# Exploring mutations in a minibinder against a Fusarium ketoreductase domain protein

The target was a ketoreductase (KR) domain-containing protein from Fusarium oxysporum.

Target sequence: MSSYVISGVSRGIGFELLRQLSENPANSVFGLVRNKAAVETKVAAEIGRSNIYIIQADTTDPDALKKAAQVVSEKTNGTLDYIIA

Starting binder sequence: QNPTVIEIKEPIPVETPGGRKYPIRIGINPDEFEIYDKDGNPIPVSDLSESEEDEIIKATANKIIEMIERLKSQ

Folding the sequences together gives this model.
């Protein structure tokens, strides 16, 4: 079981990482985006997996990345294995 | 435990159908990317077909996941 935070998953390489890493249902994959509602709709339509979690954050702000990692760690009870930035 | 941070700071060489290799840089927004030829000249993404762009995206994601899998085996 592994947990991942990916900075920027609305499209492109970040979205494809979200898709590929979530193929293993034992993974928990967290994506950081500026527009949570739009990306959640896209993820549901194009991927549709329950091990994907979208977190709203300003992905251009390094402090937002650190805060998001702390939030994920709290939600996973201290287990966050990888941050892809 | 501290997470392992994977930062993409250098071009990732990827192949497309036809055996080409492209250095790929991921910009400040990781859902964007820049493409360069072997001499370091930028290639506009608009010059790529949709299928070429998609294959580069998939190949780059595969390379990143391979890097992660090597880290797990250490």
């Amino acid at each position: 079981m592994s947990s991942y935070v990916i900075s920027g998953v609305s499209r492109g390489i970040g979205f494809e990482l979200l898709r590929q890493l979530s193929e293993n249902p034992a993974n928990s994959v967290f994506g950081l985006v500026r527009n949570k509602a739009a990306v959640e709709t896209k993820v549901a339509a194009e991927i549709g997996r329950s091990n994907i979690y979208i977190i709203q954050a300003d992905t251009t702000d390094p402090d937002a990345l650190k805060k998001a990692a702390q939030v994920v760690s709290e939600k996973t009870n201290g287990t966050l294995d990888y941050i892809i930035a | 435990q501290n997470p392992t941070v994977i930062e993409i700071k250098e071009p990732i060489p990827v192949e497309t159908p036809g055996g080409r290799k492209y250095p790929i840089r991921i910009g400040i927004n990781p859902d964007e990317f820049e493409i360069y030829d072997k001499d370091g000249n930028p290639i506009p993404v608009s010059d790529l077909s949709e299928s070429e762009e998609d294959e580069i995206i998939k190949a780059t994601a595969n390379k990143i996941i391979e890097m992660i899998e090597r880290l797990k085996s250490q």

Every structure and binding effect described here was computed rather than measured.

## Asn2 to Pro, Ile6 to Val and Ile8 to Phe

The first variant changed binder Asn2 to Pro, Ile6 to Val and Ile8 to Phe, and its predicted binding outlook against the starting design was positive. Val6 kept the strand's backbone hydrogen bonds to target Ile83 and Ala85 and also touched target Ile84. In the following loop, Phe8 traded a backbone bond to target Ala85 for packing against that residue and Ile84. Position 2 had no lasting contact before or after.

Better coverage of this nonpolar patch may explain the gain, although the comparison isolated no single mutation. All three were carried forward in the incumbent, the best design so far.

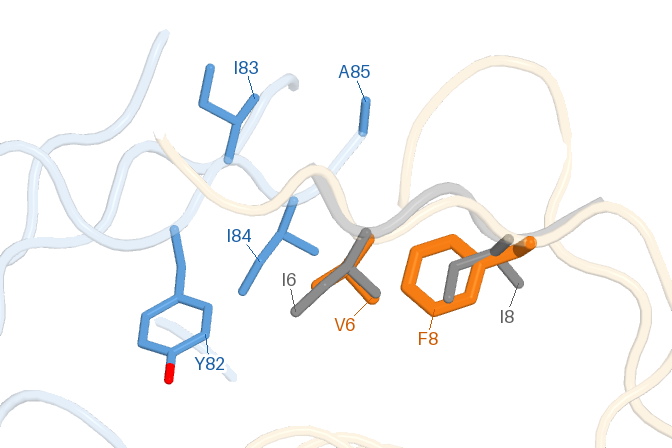
Binder Ile6 to Val and Ile8 to Phe beside target Tyr82 through Ala85, with old side chains gray, new ones orange and target residues blue. Throughout, dashed lines are the polar contacts of just the one model drawn; the text goes by what most predictions agree on, which may be fewer bonds.

## Lys58 to Asn

The Lys58 to Asn variant was predicted to bind much like the incumbent. Lys58, on the binder's helix, had rested against target Glu16, and the shorter Asn hydrogen-bonded to it instead. A salt bridge also appeared between binder Glu32 and target Arg11. Polar contacts compete with water, which may explain why neither brought a benefit. Lys58 stayed.

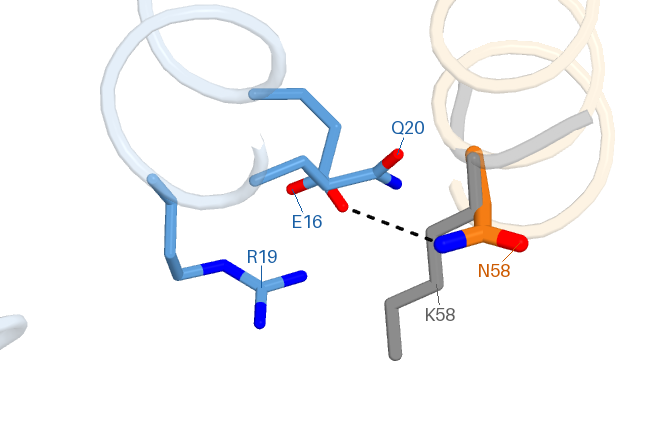
Binder Lys58 to Asn near target Glu16, Arg19 and Gln20.

## Pro30 to Val

For Pro30 to Val, the model expected binding to hold. In this binder loop, proline had touched target Ser7, Ile13 and Gly14, with backbone hydrogen bonds to the latter two. Valine bonded to the Ser7 backbone instead and extended the packing to target Ile6, Ile84 and Ala85. The gains and losses may have cancelled, and the mutation was not kept.

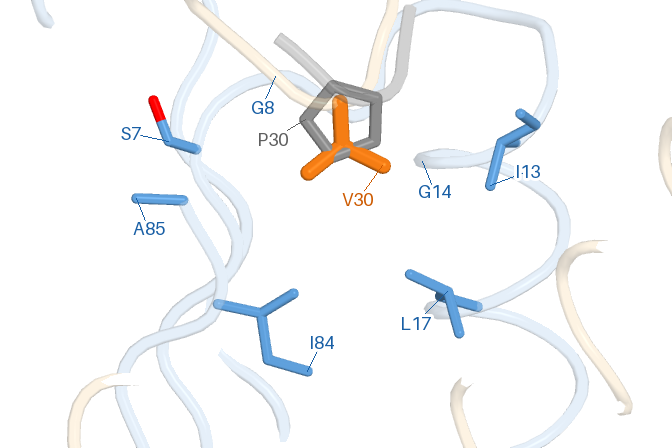
Binder Pro30 to Val among target Ser7, Ile13, Gly14, Leu17 and Ile84.

## Thr4 to Met

Thr4 to Met had a neutral predicted binding outlook. Either residue in this binder strand formed backbone hydrogen bonds with target Asp81 and Ile83 and leaned on target Tyr82. Strand pairing uses main-chain atoms, so the longer side chain probably had little to add. The incumbent was unchanged.

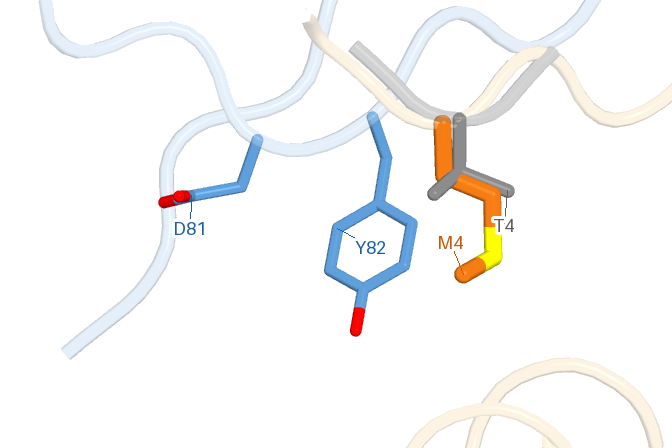
Binder Thr4 to Met next to target Asp81 and Tyr82.

## Ile65 to Lys

The Ile65 to Lys variant was about level with the incumbent in modelled binding. From the binder's helix, isoleucine had contacted target Leu17, Gln20 and Leu21. Lysine retained the last two, while binder Asn62 lost its hydrogen bond to target Gln20. The hydrocarbon stem of lysine may have partly replaced the nonpolar side chain. Ile65 remained.

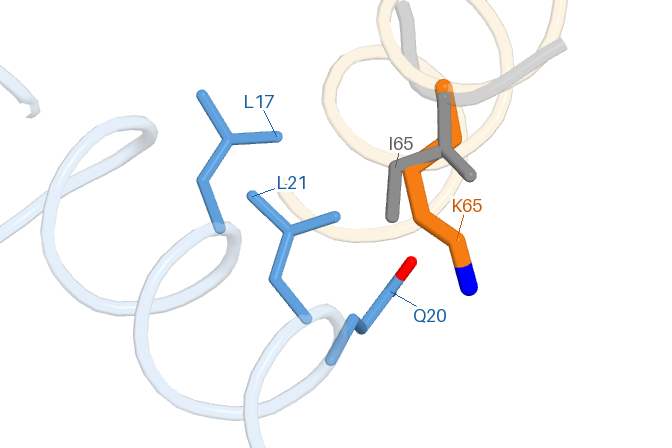
Binder Ile65 to Lys with target Leu17, Gln20 and Leu21.

## Pro30 to Leu

For Pro30 to Leu, the model expected binding to rise sharply. Proline's backbone bonds to target Ile13 and Gly14 gave way to bonds with Ser7 and Gly14, and the leucine settled against target Ile13, Leu17 and Ile84. Nearby, binder Asp31 gained a hydrogen bond to the backbone of target Arg11, and binder Glu32 formed a salt bridge with the same arginine.

Valine had also removed the proline and bonded to target Ser7, without benefit. Leucine's advantage therefore plausibly came from reaching target Leu17 while preserving the Gly14 bond. This variant became the incumbent.

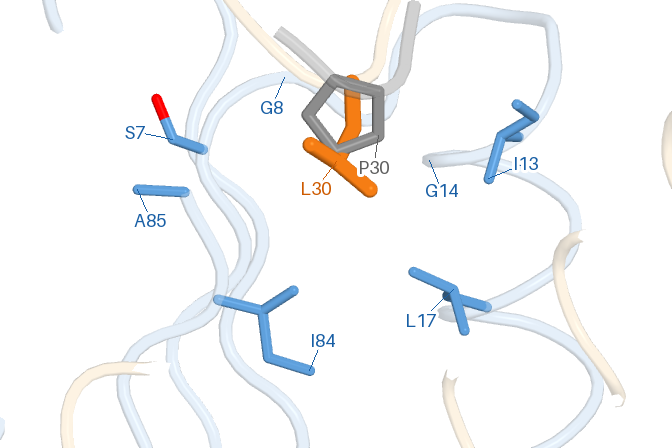
Binder Pro30 to Leu among target Ser7, Ile13, Gly14, Leu17 and Ile84.

## Ile26 to Leu, Ile28 to Val and Asn29 to Phe

Together, Ile26 to Leu, Ile28 to Val and Asn29 to Phe had a negative predicted binding outlook. Binder strand position 26 only grazed target Ile13 either way. In the loop, Val28 gained a backbone hydrogen bond to target Ser7, while Phe29 still lay against target Ser7, Gly8 and Thr59 but lacked asparagine's hydrogen bond to Thr59.

Binder Leu30 also lost contact with target Leu17, and binder Asp31 lost its bonds to the backbone of target Val9 and Ser10. This suggested a disturbed loop, though no single mutation could be blamed. The variant was dropped.

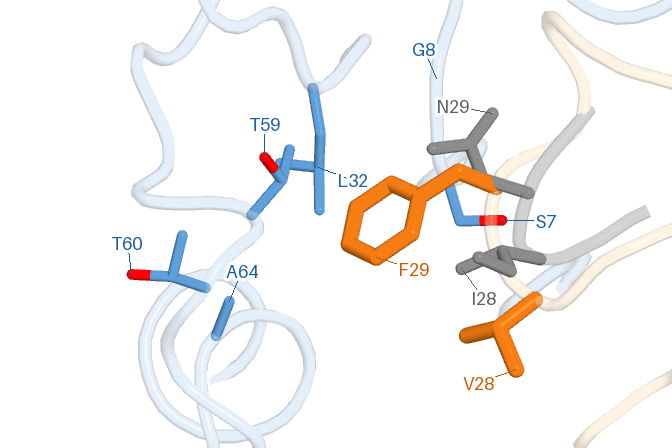
Binder Ile28 to Val and Asn29 to Phe near target Ser7, Gly8, Thr59 and Thr60.

## Val6 to Ile

The Val6 to Ile variant, which restored the binder's original residue, was predicted to bind about as well as the incumbent. The backbone bonds to target Ile83 and Ala85 persisted, and isoleucine touched target Ile84. Both residues are beta-branched and suit a strand. Their equivalence hinted that position 6 had contributed little to the first variant's gain. Val6 was retained.

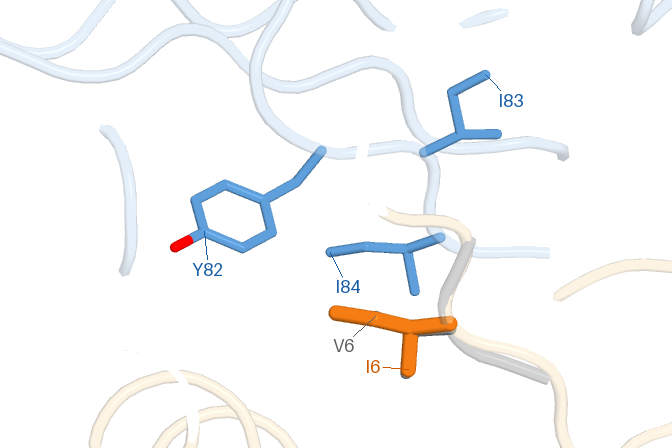
Binder Val6 to Ile alongside target Tyr82, Ile83 and Ile84.

## Phe8 to Met

For Phe8 to Met, binding was expected to fall. Methionine gained a backbone bond to target Ala85 but lost the ring's contact with target Ile84. Farther away, binder Asp31 lost its hydrogen bonds to the backbone of target Val9, Ser10 and Arg11. A broad, rigid ring may cover this patch better than a flexible chain, and the binder kept Phe8.

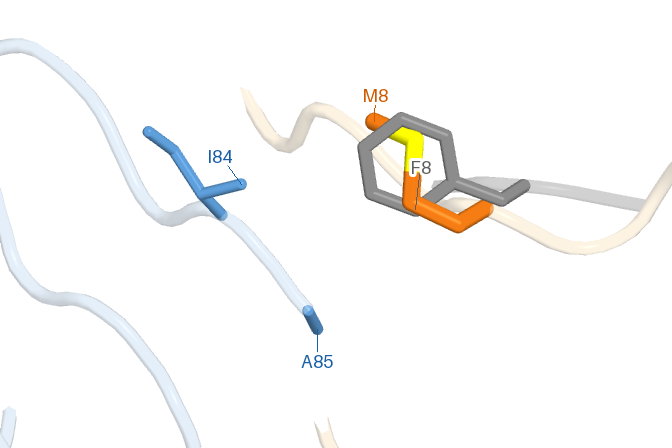
Binder Phe8 to Met beside target Ile84 and Ala85.

## Pro23 to Arg

The predicted binding outlook for Pro23 to Arg was positive. Neither residue at this binder strand position made consistent contact with the target. Elsewhere, binder Lys72 regained a hydrogen bond to target Ser2, and binder Asp31 lost one to target Ser10.

These contacts did not explain the gain. Proline lacks the amide hydrogen used in strand pairing, so replacing it may have steadied the binder's own sheet. The variant became the incumbent.

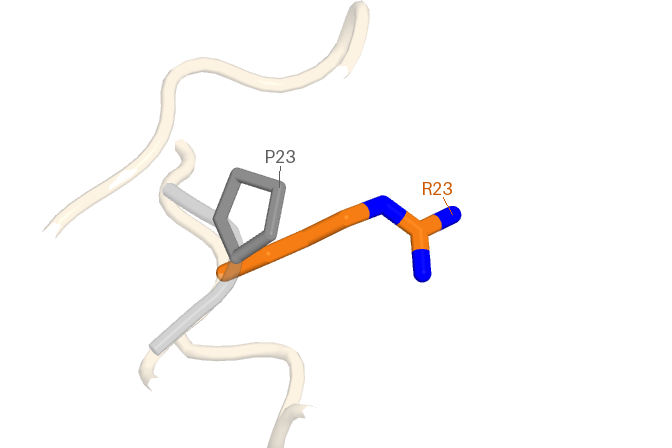
Binder Pro23 to Arg, with no target residue near enough to show.

## Lys58 to Arg

The Lys58 to Arg variant was essentially no different from the incumbent in computed binding. Arginine turned the binder's simple contact with target Glu16 into a salt bridge, while binder Lys72 lost its bond to target Ser2. As with asparagine here, a specific polar partner for target Glu16 seemed to add little, and Lys58 stayed.

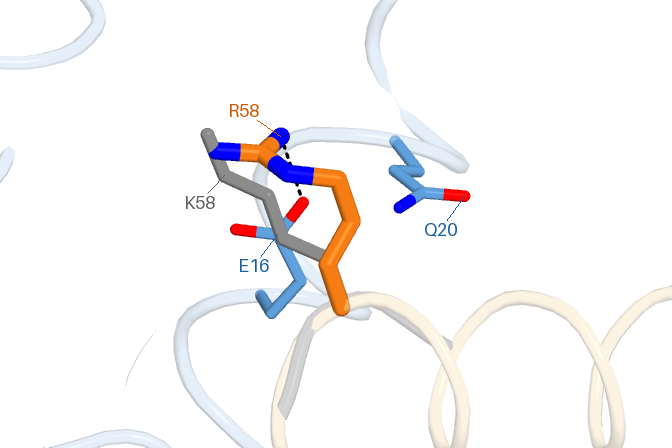
Binder Lys58 to Arg near target Glu16 and Gln20.

## Val6 to Asp

For Val6 to Asp, the model expected binding to weaken. Valine's backbone bonds to target Ile83 and Ala85 and its contact with Ile84 disappeared, leaving aspartate just brushing Ala85. Binder Thr4 also lost its backbone bonds to target Asp81 and Ile83. Aspartate is a poor strand former and is costly to bury beside nonpolar groups, which probably loosened the pairing. The mutation was discarded.

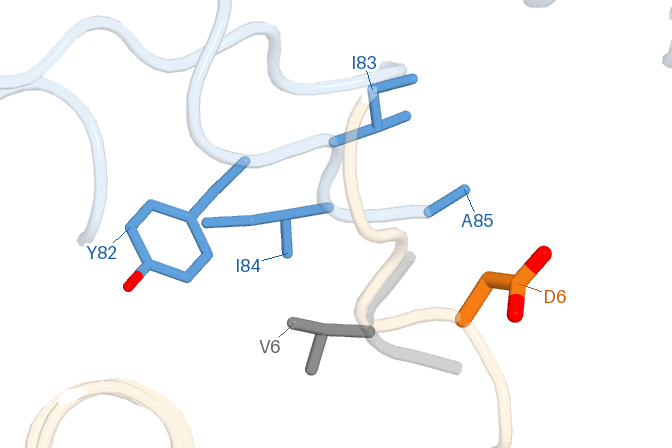
Binder Val6 to Asp alongside target Tyr82 through Ala85.

## Ser46 to Asp

Ser46 to Asp came with a neutral forecast for binding. This binder loop position had no persistent target contact with either residue, so the added charge presumably had little to disturb. The incumbent stood.

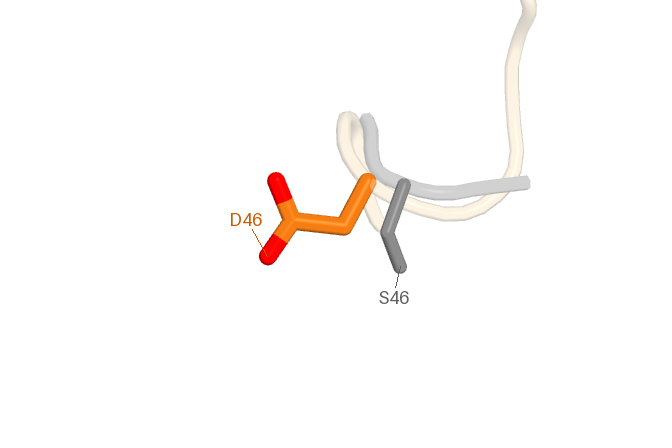
Binder Ser46 to Asp, too far from the target for any of its residues to appear.

## Glu32 to Gln, Ala61 to Gln and Lys72 to Glu

The variant combining Glu32 to Gln, Ala61 to Gln and Lys72 to Glu was predicted to be a far weaker binder than the incumbent. In the binder's loop, neutral Gln32 lost the salt bridge to target Arg11. On its helix, Gln61 hydrogen-bonded to target Gln20 but gave up alanine's contact with target Leu17, and Glu72 kept a bond to target Tyr4 but not to Ser2.

Binder Leu30 also came away from target Ile6, Ile13 and Leu17. A larger residue at position 61 may have pried this nonpolar cluster apart, but the three effects could not be separated. None of the mutations was kept.

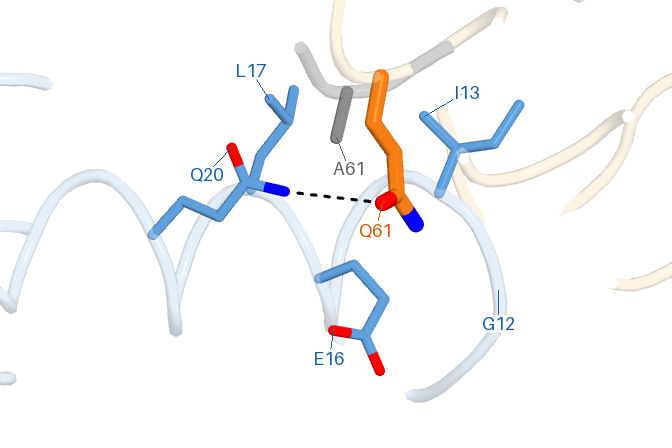
Binder Ala61 to Gln with target Ile13, Glu16, Leu17 and Gln20.

## Lys72 to Gln

For Lys72 to Gln, binding was expected to stay level. Near the end of the binder's helix, glutamine still rested on target Tyr82 but lost lysine's hydrogen bonds to target Ser2 and Tyr4. Those bonds therefore looked dispensable, making the Ser2 bond an unlikely explanation for the earlier gain with binder Arg23. The incumbent kept Lys72.

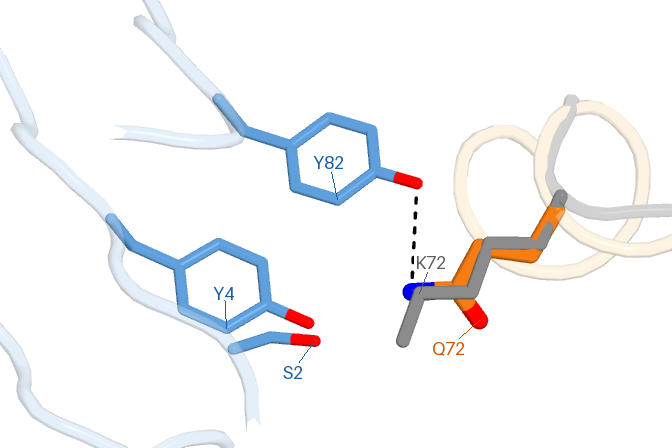
Binder Lys72 to Gln near target Ser2, Tyr4 and Tyr82.

## Asp31 to Asn, Phe33 to Met and Ala61 to Phe

With Asp31 to Asn, Phe33 to Met and Ala61 to Phe, the predicted binding outlook was strongly negative. The variant could not be placed reliably on the target, so its contacts were unknown. In the incumbent, loop residue Asp31 had bonded to the backbone of target Val9, Ser10 and Arg11, strand residue Phe33 had touched target Ile13, and helix residue Ala61 had sat against target Glu16 and Leu17.

Losing a carboxylate suited to backbone amides, removing a ring or crowding the helix could each have contributed. Both variants that enlarged binder Ala61 fared far worse, but neither tested it alone. This one was also set aside.

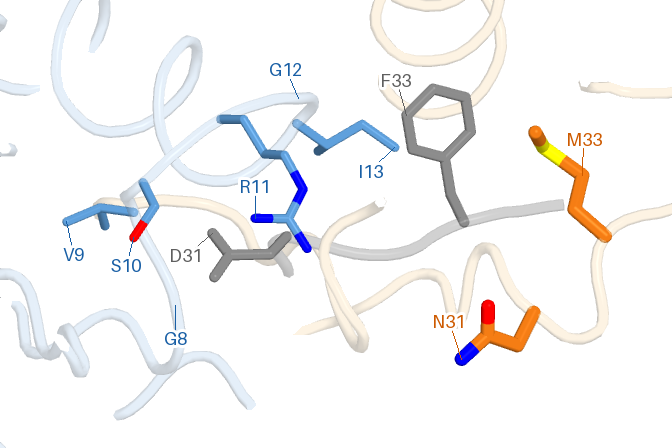
Binder Asp31 to Asn and Phe33 to Met, overlaid on the incumbent's pose beside target Gly8 through Ile13.

## The resulting design

The best design overall carried Asn2 to Pro, Ile6 to Val, Ile8 to Phe, Pro23 to Arg and Pro30 to Leu. It was predicted to bind far better than the starting design, with a confidently modelled interface.

Final binder sequence: QPPTVVEFKEPIPVETPGGRKYRIRIGINLDEFEIYDKDGNPIPVSDLSESEEDEIIKATANKIIEMIERLKSQ

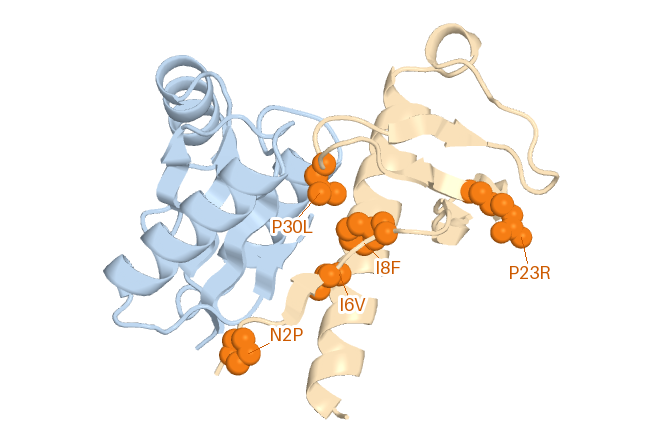
The whole final complex, with the target pale blue, the binder pale orange and side chains that differ from the start as orange spheres.

## What this target wants from a binder

The predictions favored nonpolar coverage of target Ile13, Leu17 and Ile84. Leucine at binder position 30 touched all three and gave the largest gain, where the shorter valine gave none. Binder Phe33 and the helix residues Ile57, Ala61, Ile64 and Ile68 also lined this surface. Along target Asp81 to Ala85, the predictions favored a paired binder strand at positions 4 to 6, with Val or Ile at 6, followed by Phe rather than Met at 8. Away from the interface, Arg was preferred to Pro at binder position 23.

The predictions argued against aspartate at binder position 6. Less certainly, since the evidence came from combined mutations, they favored keeping binder position 61 small and retaining Asn29, Asp31 and Glu32 as polar partners for the target's loops. New polar bonds from binder position 58 brought no predicted benefit and those from position 72 appeared expendable, so nonpolar fit and intact strand pairing looked like the better priorities.